Editing a minibinder against ribosomal silencing factor RsfS

The binder covers a surface of RsfS, the ribosomal silencing factor from Bacillota, where a sheet meets a short helical stretch. Aromatic and aliphatic side chains fill much of this patch, with loops and charged residues around them. The binder is a helical protein of 68 residues. All structures and binding effects described here are computed, and none is measured.

Target sequence: MLTPREIADTAVKTLDAKQAKDIKLLHTTDLTVLADYFIICTATSSTHVKTLTDEVDKALSELGEPPLRREGYRGGGWILLDFGCVIVHIFQQDMREFYNLEHLWSDAEEISLSALPGPTA

Starting binder sequence: MRERARRALDRALARLEAAAEATRGDEEAFYYVFDFWRRVLERYFPGYREAEEEFARIYEEGLRRLRQ

This is the structural model for those sequences.
């Protein structure tokens, strides 16, 4: 099965390929007992929230790592995909700014997306 | 609880308290804010009694203000 980092990398690459904005990847192993990686991004519409959610779910499910649960609000301003060791948050911009969830992890190492392994076949 | 995890919890509780204040006078927003933070705290800090106790304290105080 995929490692936590491989799950996180796959999620980030899928979000980027589907044009999610302002993707952050944080290494959270020592900040919570239940997750190794936190991913947050911005969707540009409620339809885009759904597309990003569905595509990440699909990409990881096809690799044998389906999400344990999907949570969120019916209005589509926030979705959480829980892969256990990796948690993905997809927000519309105003909800991301209001909750400022990434501030919880101010002590986390932010992994540079330019440092991710390049695309390979 | 590790020190870094405790700081993250403290920041979450501070954000919850600020959000409760920001939704004063707006019952619908108040409930959505607390539902969001309940889910976040349960996911990231499950079983931490202090987190549960502080959430309940902030919620009850917010309810009193909302209903006055």
């Amino acid at each position: 099965m995929l490692t936590p980092r491989e799950i996180a990398d796959t999620a980030v690459k899928t979000l980027d390929a589907k044009q999610a904005k302002d993707i952050k990847l944080l290494h959270t192993t020592d900040l919570t007992v239940l997750a190794d990686y936190f991913i947050i991004c911005t969707a540009t519409s409620s339809t885009h929230v759904k597309t990003l959610t569905d595509e990440v779910d699909k990409a990881l499910s096809e690799l044998g790592e389906p999400p344990l649960r999907r949570e969120g609000y019916r209005g589509g301003g926030w979705i959480l995909l829980d892969f256990g060791c990796v948690i993905v948050h997809i927000f519309q911009q105003d909800m991301r700014e209001f909750y400022n969830l990434e501030h919880l992890w101010s002590d986390a190492e932010e992994i540079s997306l330019s440092a991710l392994p390049g695309p390979t076949a | 609880m590790r020190e870094r995890a405790r700081r993250a919890l403290d920041r979450a509780l501070a954000r919850l308290e600020a959000a409760a204040e920001a939704t004063r006078g707006d019952e619908e927003a108040f409930y959505y804010v607390f539902d969001f933070w309940r889910r976040v705290l349960e996911r990231y800090f499950p079983g931490y009694r202090e987190a549960e106790e502080e959430f309940a304290r902030i919620y009850e105080e917010g309810l009193r203000r909302l209903r006055q």

The binder's first helix lays A8, A12 and A19 against target W105, L104 and F98, respectively, while its R7 and R11 pair with target D107. The second helix sets F36, W37, V40 and Y44 against hydrophobic residues of the target's sheet and helices. Every edit is to the binder, and each mutant is built on the best design so far.

With R15Q and R43P, binding is expected to decrease relative to the starting design. Binder R15, in the first helix, hydrogen bonds to the backbone of target F98, and R43, in the second, forms a salt bridge with target D82. The mutant cannot be placed reliably on the target. Proline lacks the backbone NH that a helix needs, making it a suspect, but the edits are not separated here.

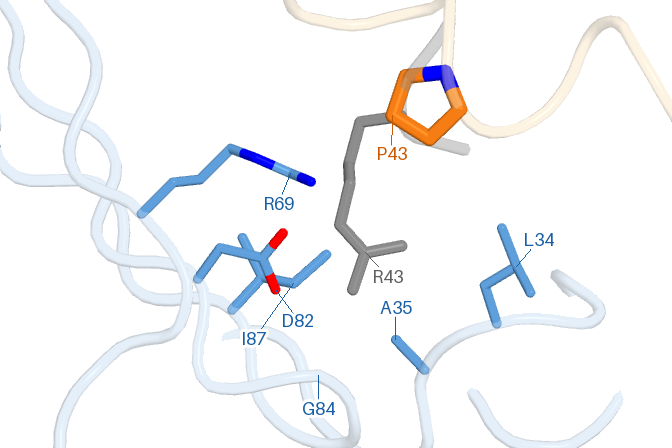
R43P laid onto the earlier pose near target R69, D82 and I87, with the old side chain gray, the new one orange and target residues blue. Dashes in these pictures mark polar contacts in a single prediction; only those that persist from model to model count as bonds in the text.

The binder bearing R43V is predicted to engage the target about as tightly as the starting design, which stays in place. Valine gives up the salt bridge to target D82, keeps contact with I87 and reaches L80. The bridge seems dispensable, perhaps because arginine also brings its charge close to target R69.

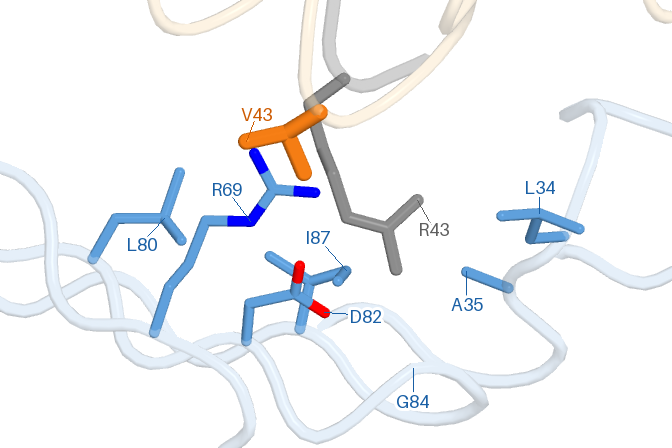
R43V beside target R69, L80, D82 and I87.

For Y32E, the computed outcome is positive for binding, and this mutant becomes the best design so far. In the second helix, tyrosine rests against target Y73 and shares a backbone hydrogen bond with it, whereas glutamate only grazes target Y99. These contacts do not explain the gain.

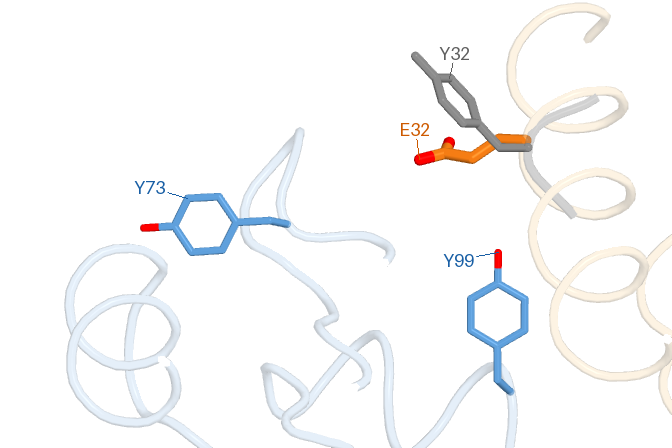
Y32E with target Y73 and Y99.

The mutant combining R4F, R39H and Y44G shows greatly reduced predicted binding and is dropped. Binder R4 and R39 form salt bridges with target D30 and E71, while Y44 sits among target F38, I87 and W105 and hydrogen bonds to H89. No dependable pose emerges after the edits. Losing both charges and a large ring could each contribute.

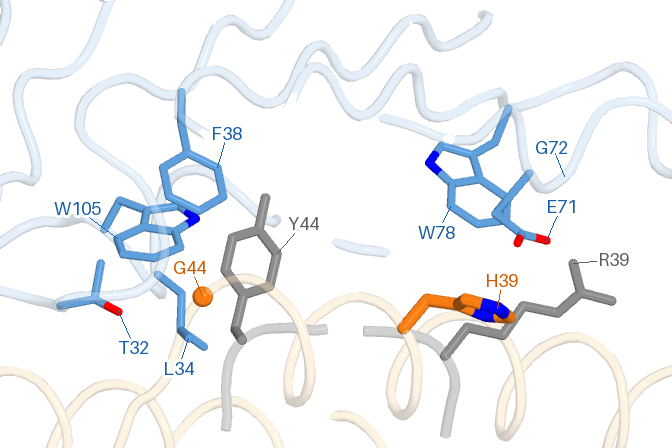
Y44G and R39H near target F38, E71, W78 and W105.

Once A19L and E42R are made, binding is expected to stay about level with the best design so far, and neither is kept. Leucine extends the first helix's contact with target F98 to Y99, while binder position 42 has no lasting contact either way. An added contact need not improve a design.

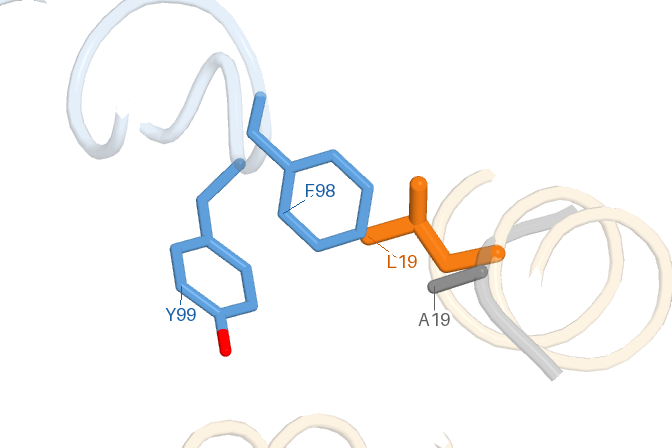
A19L next to target F98 and Y99.

The binder bearing R4G and R43P is predicted to hold the target far less tightly than the best design so far. Salt bridges to target D30 and D82 disappear, leaving glycine brushing target L31 and proline brushing L34 and R69. Binder A19 and V40 also lose contacts, suggesting a disturbance beyond the edited sites.

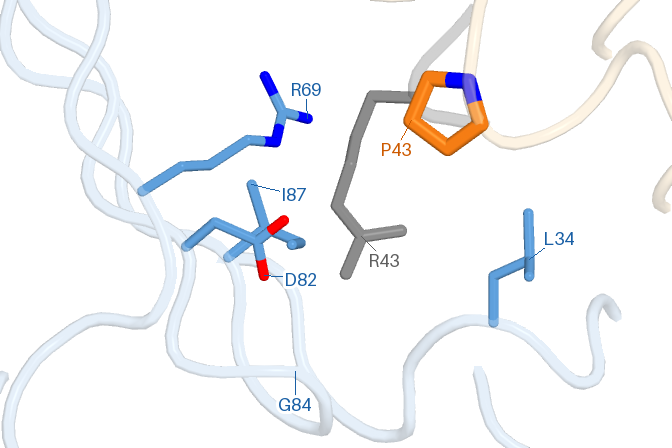
R43P among target L34, R69, D82 and I87.

For R4G, R15K and A19L together, the computed effect on binding is positive, and all three are carried forward. Glycine loses the salt bridge to target D30, but binder R2 gains hydrogen bonds to the backbone of target T29 and D30. Lysine preserves the bond to the backbone of target F98, and both it and leucine add contact with target Y99. Better coverage of these aromatics may help, though no edit is isolated, and A19L brings no gain in its earlier pairing.

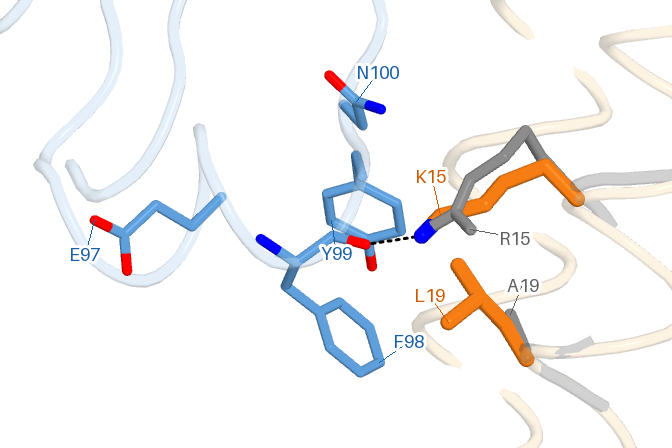
R15K and A19L alongside target F98 and Y99.

The mutant with F36I, W37A and Y44S shows sharply reduced binding in the prediction. It removes three rings from the second helix: F36 against target Y73, W78, F91 and Y99; W37 against target Y99, L101 and L104; and Y44 against target F38, I87 and W105. Its pose is uncertain, plausibly because the smaller replacements cannot cover this broad hydrophobic surface.

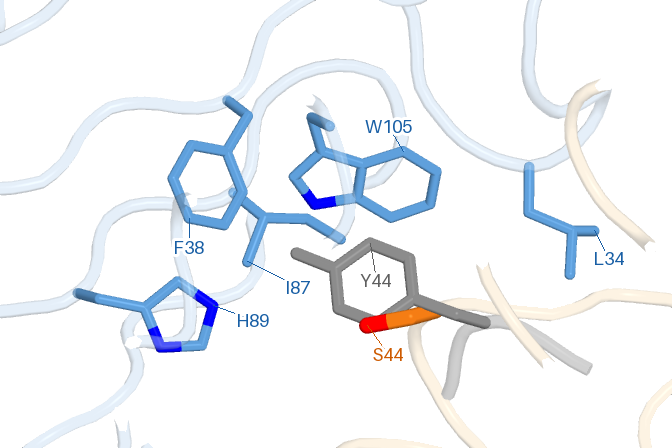
Y44S laid onto the earlier pose, with target F38, I87, H89 and W105.

With G4A, K15M and F36D, binding is expected to fall below that of the best design so far. Binder position 4 stays marginal, and methionine trades lysine's contacts with target F98 and Y99 for L101, H103 and L104. Aspartate hydrogen bonds to target Y99 but loses phenylalanine's contact with F91. Placing a charge among aromatics is probably costly, though the other edits may share the blame.

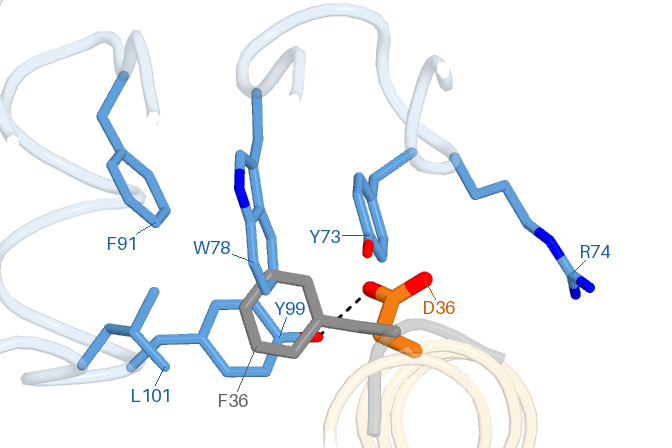
F36D amid target Y73, W78, F91 and Y99.

The binder bearing R43P alone is predicted to engage the target much less tightly than the best design so far. Arginine's contacts with target L34, D82, G84 and I87 vanish, and proline meets only R69. Since valine is tolerated earlier without the salt bridge, distortion of the second helix is the likelier cause.

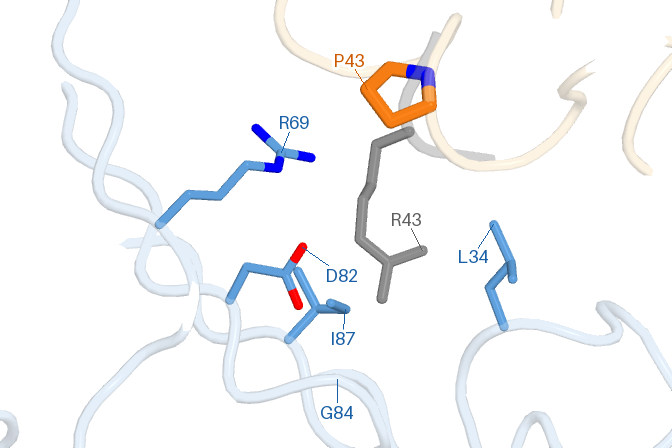
R43P with target L34, R69, D82, G84 and I87.

Pairing A12Y with G62S gives a computed gain in binding, and both edits join the best design so far. Tyrosine lies against target L104 as alanine does, and its ring may cover more of the leucine. Binder position 62, in the third helix, makes no steady target contact, but replacing flexible glycine might stabilize that helix. Either edit could be responsible.

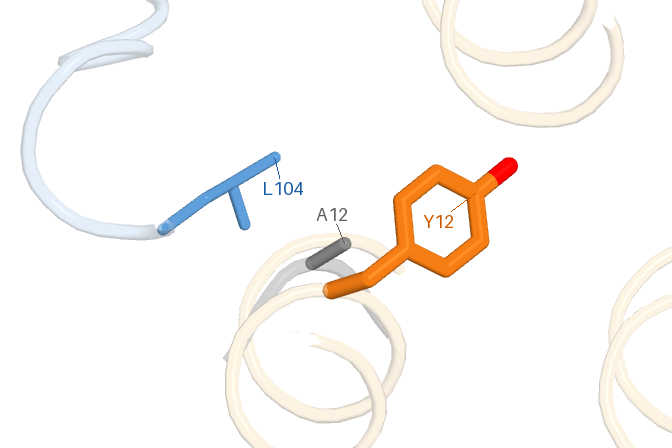
A12Y beside target L104.

The A8V mutant shows greatly reduced predicted binding. Alanine in the first helix fits against target W105, and valine touches L31 and L104 as well. The extra contacts probably reflect crowding, and valine's branched side chain also suits a helix less well.

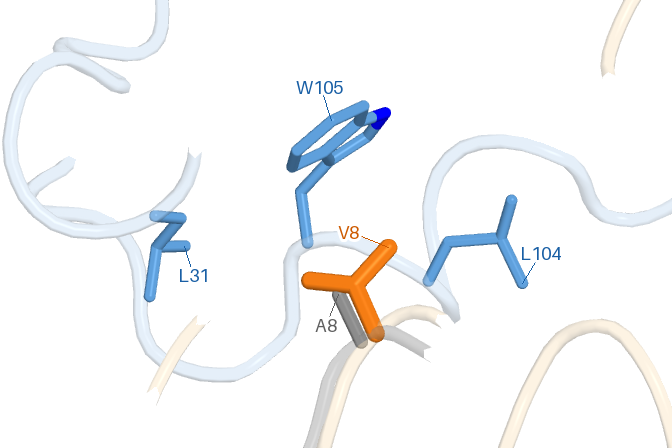
A8V with target L31, L104 and W105.

With A8S, binding is expected to remain roughly level with the best design so far, so alanine stays. Serine keeps the contact with target W105 and adds a hydrogen bond to the backbone of L104. Small size appears to matter more here than a strictly nonpolar side chain.

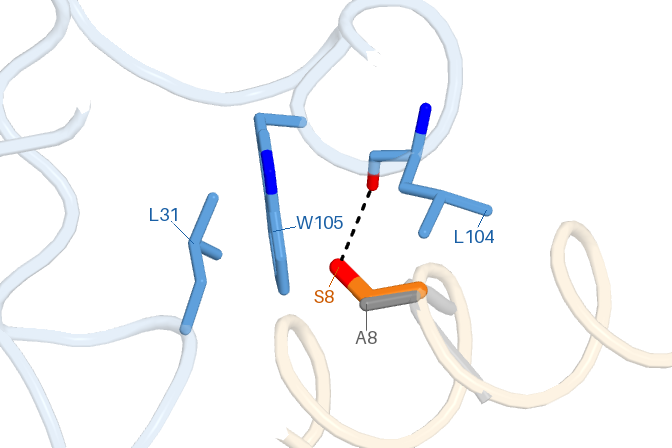
A8S with target L31, L104 and W105.

The binder carrying A8V, Y12A and R39A is predicted to bind far less tightly than the best design so far. Valine again adds contact with target L31 and L104, binder position 12 still meets L104, and shortening R39 nearly removes its contact with target W78. A8V alone produces a large loss, so this says little about the other edits.

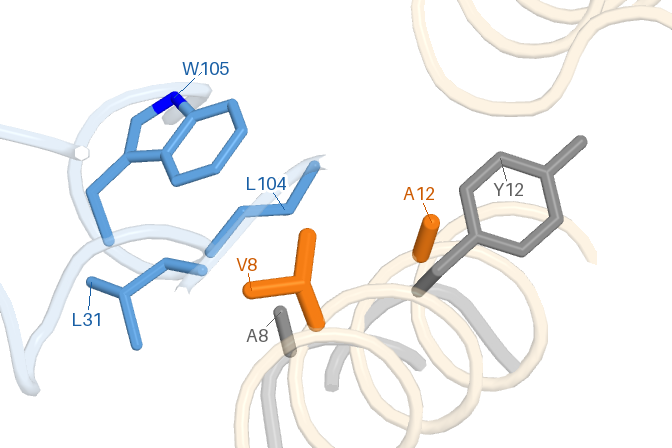
A8V and Y12A near target L31, L104 and W105.

For W37F, R39A and E42R, the computed outcome is strongly negative for binding. Phenylalanine keeps tryptophan's contact with target Y99 but no longer reaches L101 or L104. Alanine only skims target W78, where arginine rests, and binder position 42 still has no steady partner. Thinner packing along the second helix is a reasonable explanation, without singling out one edit.

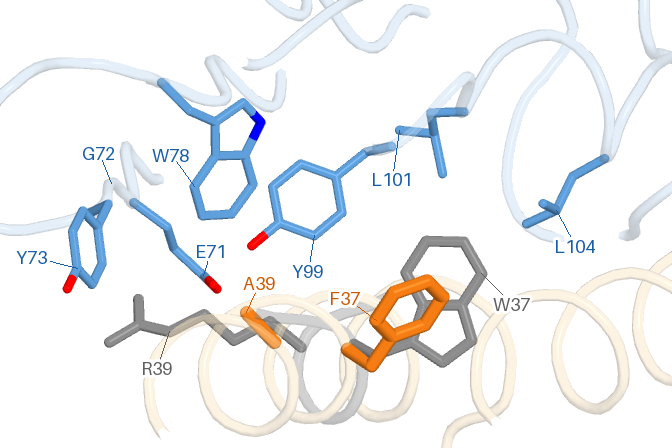
W37F and R39A facing target W78, Y99, L101 and L104.

R43P, now made on the design containing Y12 and S62, shows a large drop in predicted binding. Arginine pairs with target D82 and leans on I87, while the proline mutant has no trustworthy placement. This again fits a need for an intact helix.

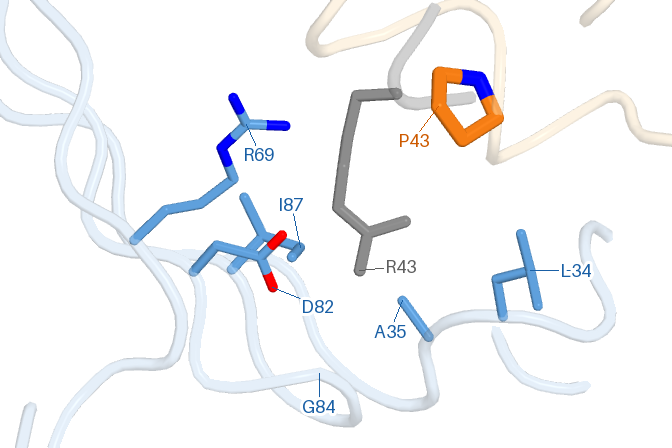
R43P near target R69, D82 and I87.

Once R2A, A8R and R39Y are introduced, binding is expected to decrease greatly from the best design so far. Alanine loses the hydrogen bond to the backbone of target T29. Tyrosine exchanges target W78 for R69, L80 and a hydrogen bond to D82. The new binder R8 reaches beyond target W105 to L31 and L104 and pairs with D107, while binder R7 loses that same salt bridge. Crowding at position 8 is plausible but not isolated.

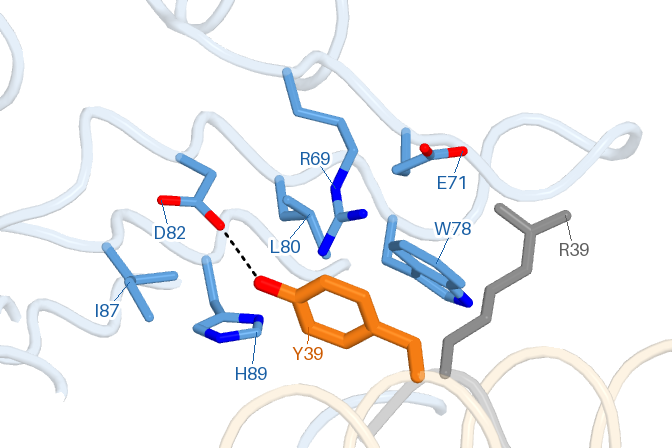
R39Y among target R69, W78, L80 and D82.

The binder bearing A8V and R24L is predicted to engage the target less tightly than the best design so far. Valine once more spreads from target W105 onto L31 and L104, and binder position 24, in a loop, has no stable contact before or after. The contacts do not explain why the loss is milder than with A8V alone.

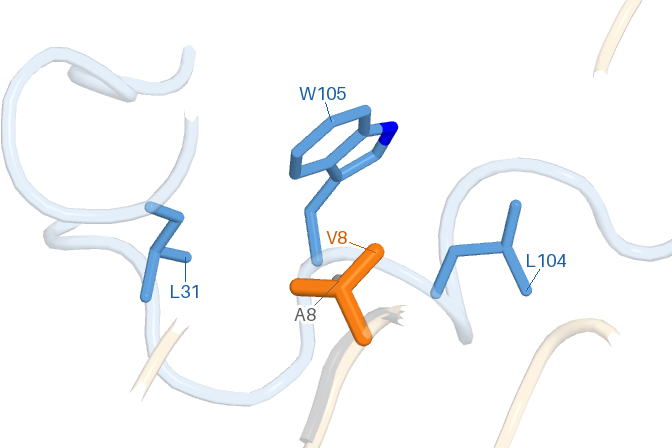
A8V beside target L31, L104 and W105.

For Y44R, the computed effect on binding is strongly negative. Arginine still touches target W105 and bonds to the backbone of L31, but loses tyrosine's packing with F38 and I87 and its hydrogen bond to H89. Binder A8 also parts from target W105. A flexible, charged chain seems a poor substitute for a ring in this largely hydrophobic site.

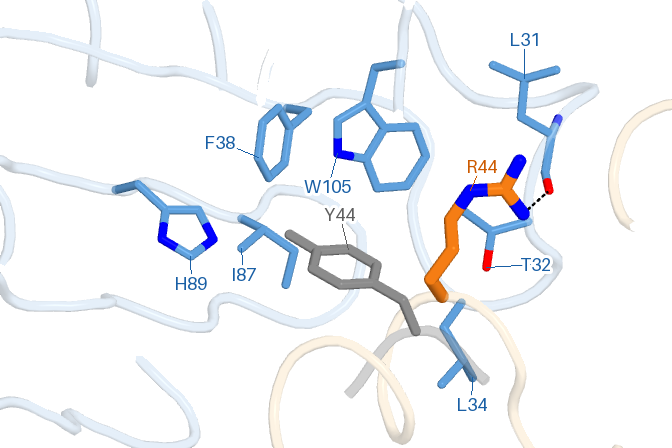
Y44R with target L31, F38, I87, H89 and W105.

The best design overall carries R4G, A12Y, R15K, A19L, Y32E and G62S. It is predicted to bind far better than the start, and its interface is modelled with confidence.

Final binder sequence: MREGARRALDRYLAKLEALAEATRGDEEAFYEVFDFWRRVLERYFPGYREAEEEFARIYEESLRRLRQ

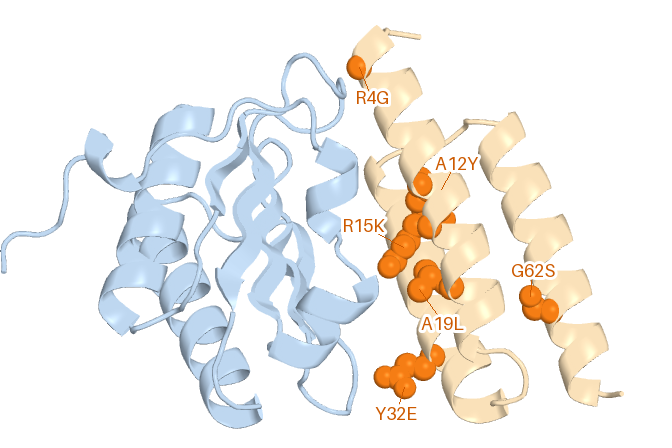
The whole final complex, with the target pale blue, the binder pale orange and side chains that differ from the start as orange spheres.

For this target, the predictions favor an unbroken second helix with large aromatics: binder F36 against target W78, F91 and Y99, binder W37 across target Y99, L101 and L104, and binder Y44 among target F38, I87, H89 and W105. The evidence is most direct for Y44, since the others change only in combinations. Binder position 43 accepts arginine or valine, and keeping R39 against target W78 is prudent, though its role is never isolated.

On the first helix, the predictions favor a small residue, alanine or serine, at position 8 against target W105. Binder Y12, K15 and L19 cover target L104, F98 and Y99, but are supported only as parts of grouped edits, while the unedited R7 and R11 pair with target D107. Back on the second helix, glutamate is preferred to tyrosine at 32 for reasons the contacts leave open. The changes to avoid in the binder are proline at 43, valine and probably anything larger at 8, and smaller or charged replacements for the central aromatics, even when they add new contacts.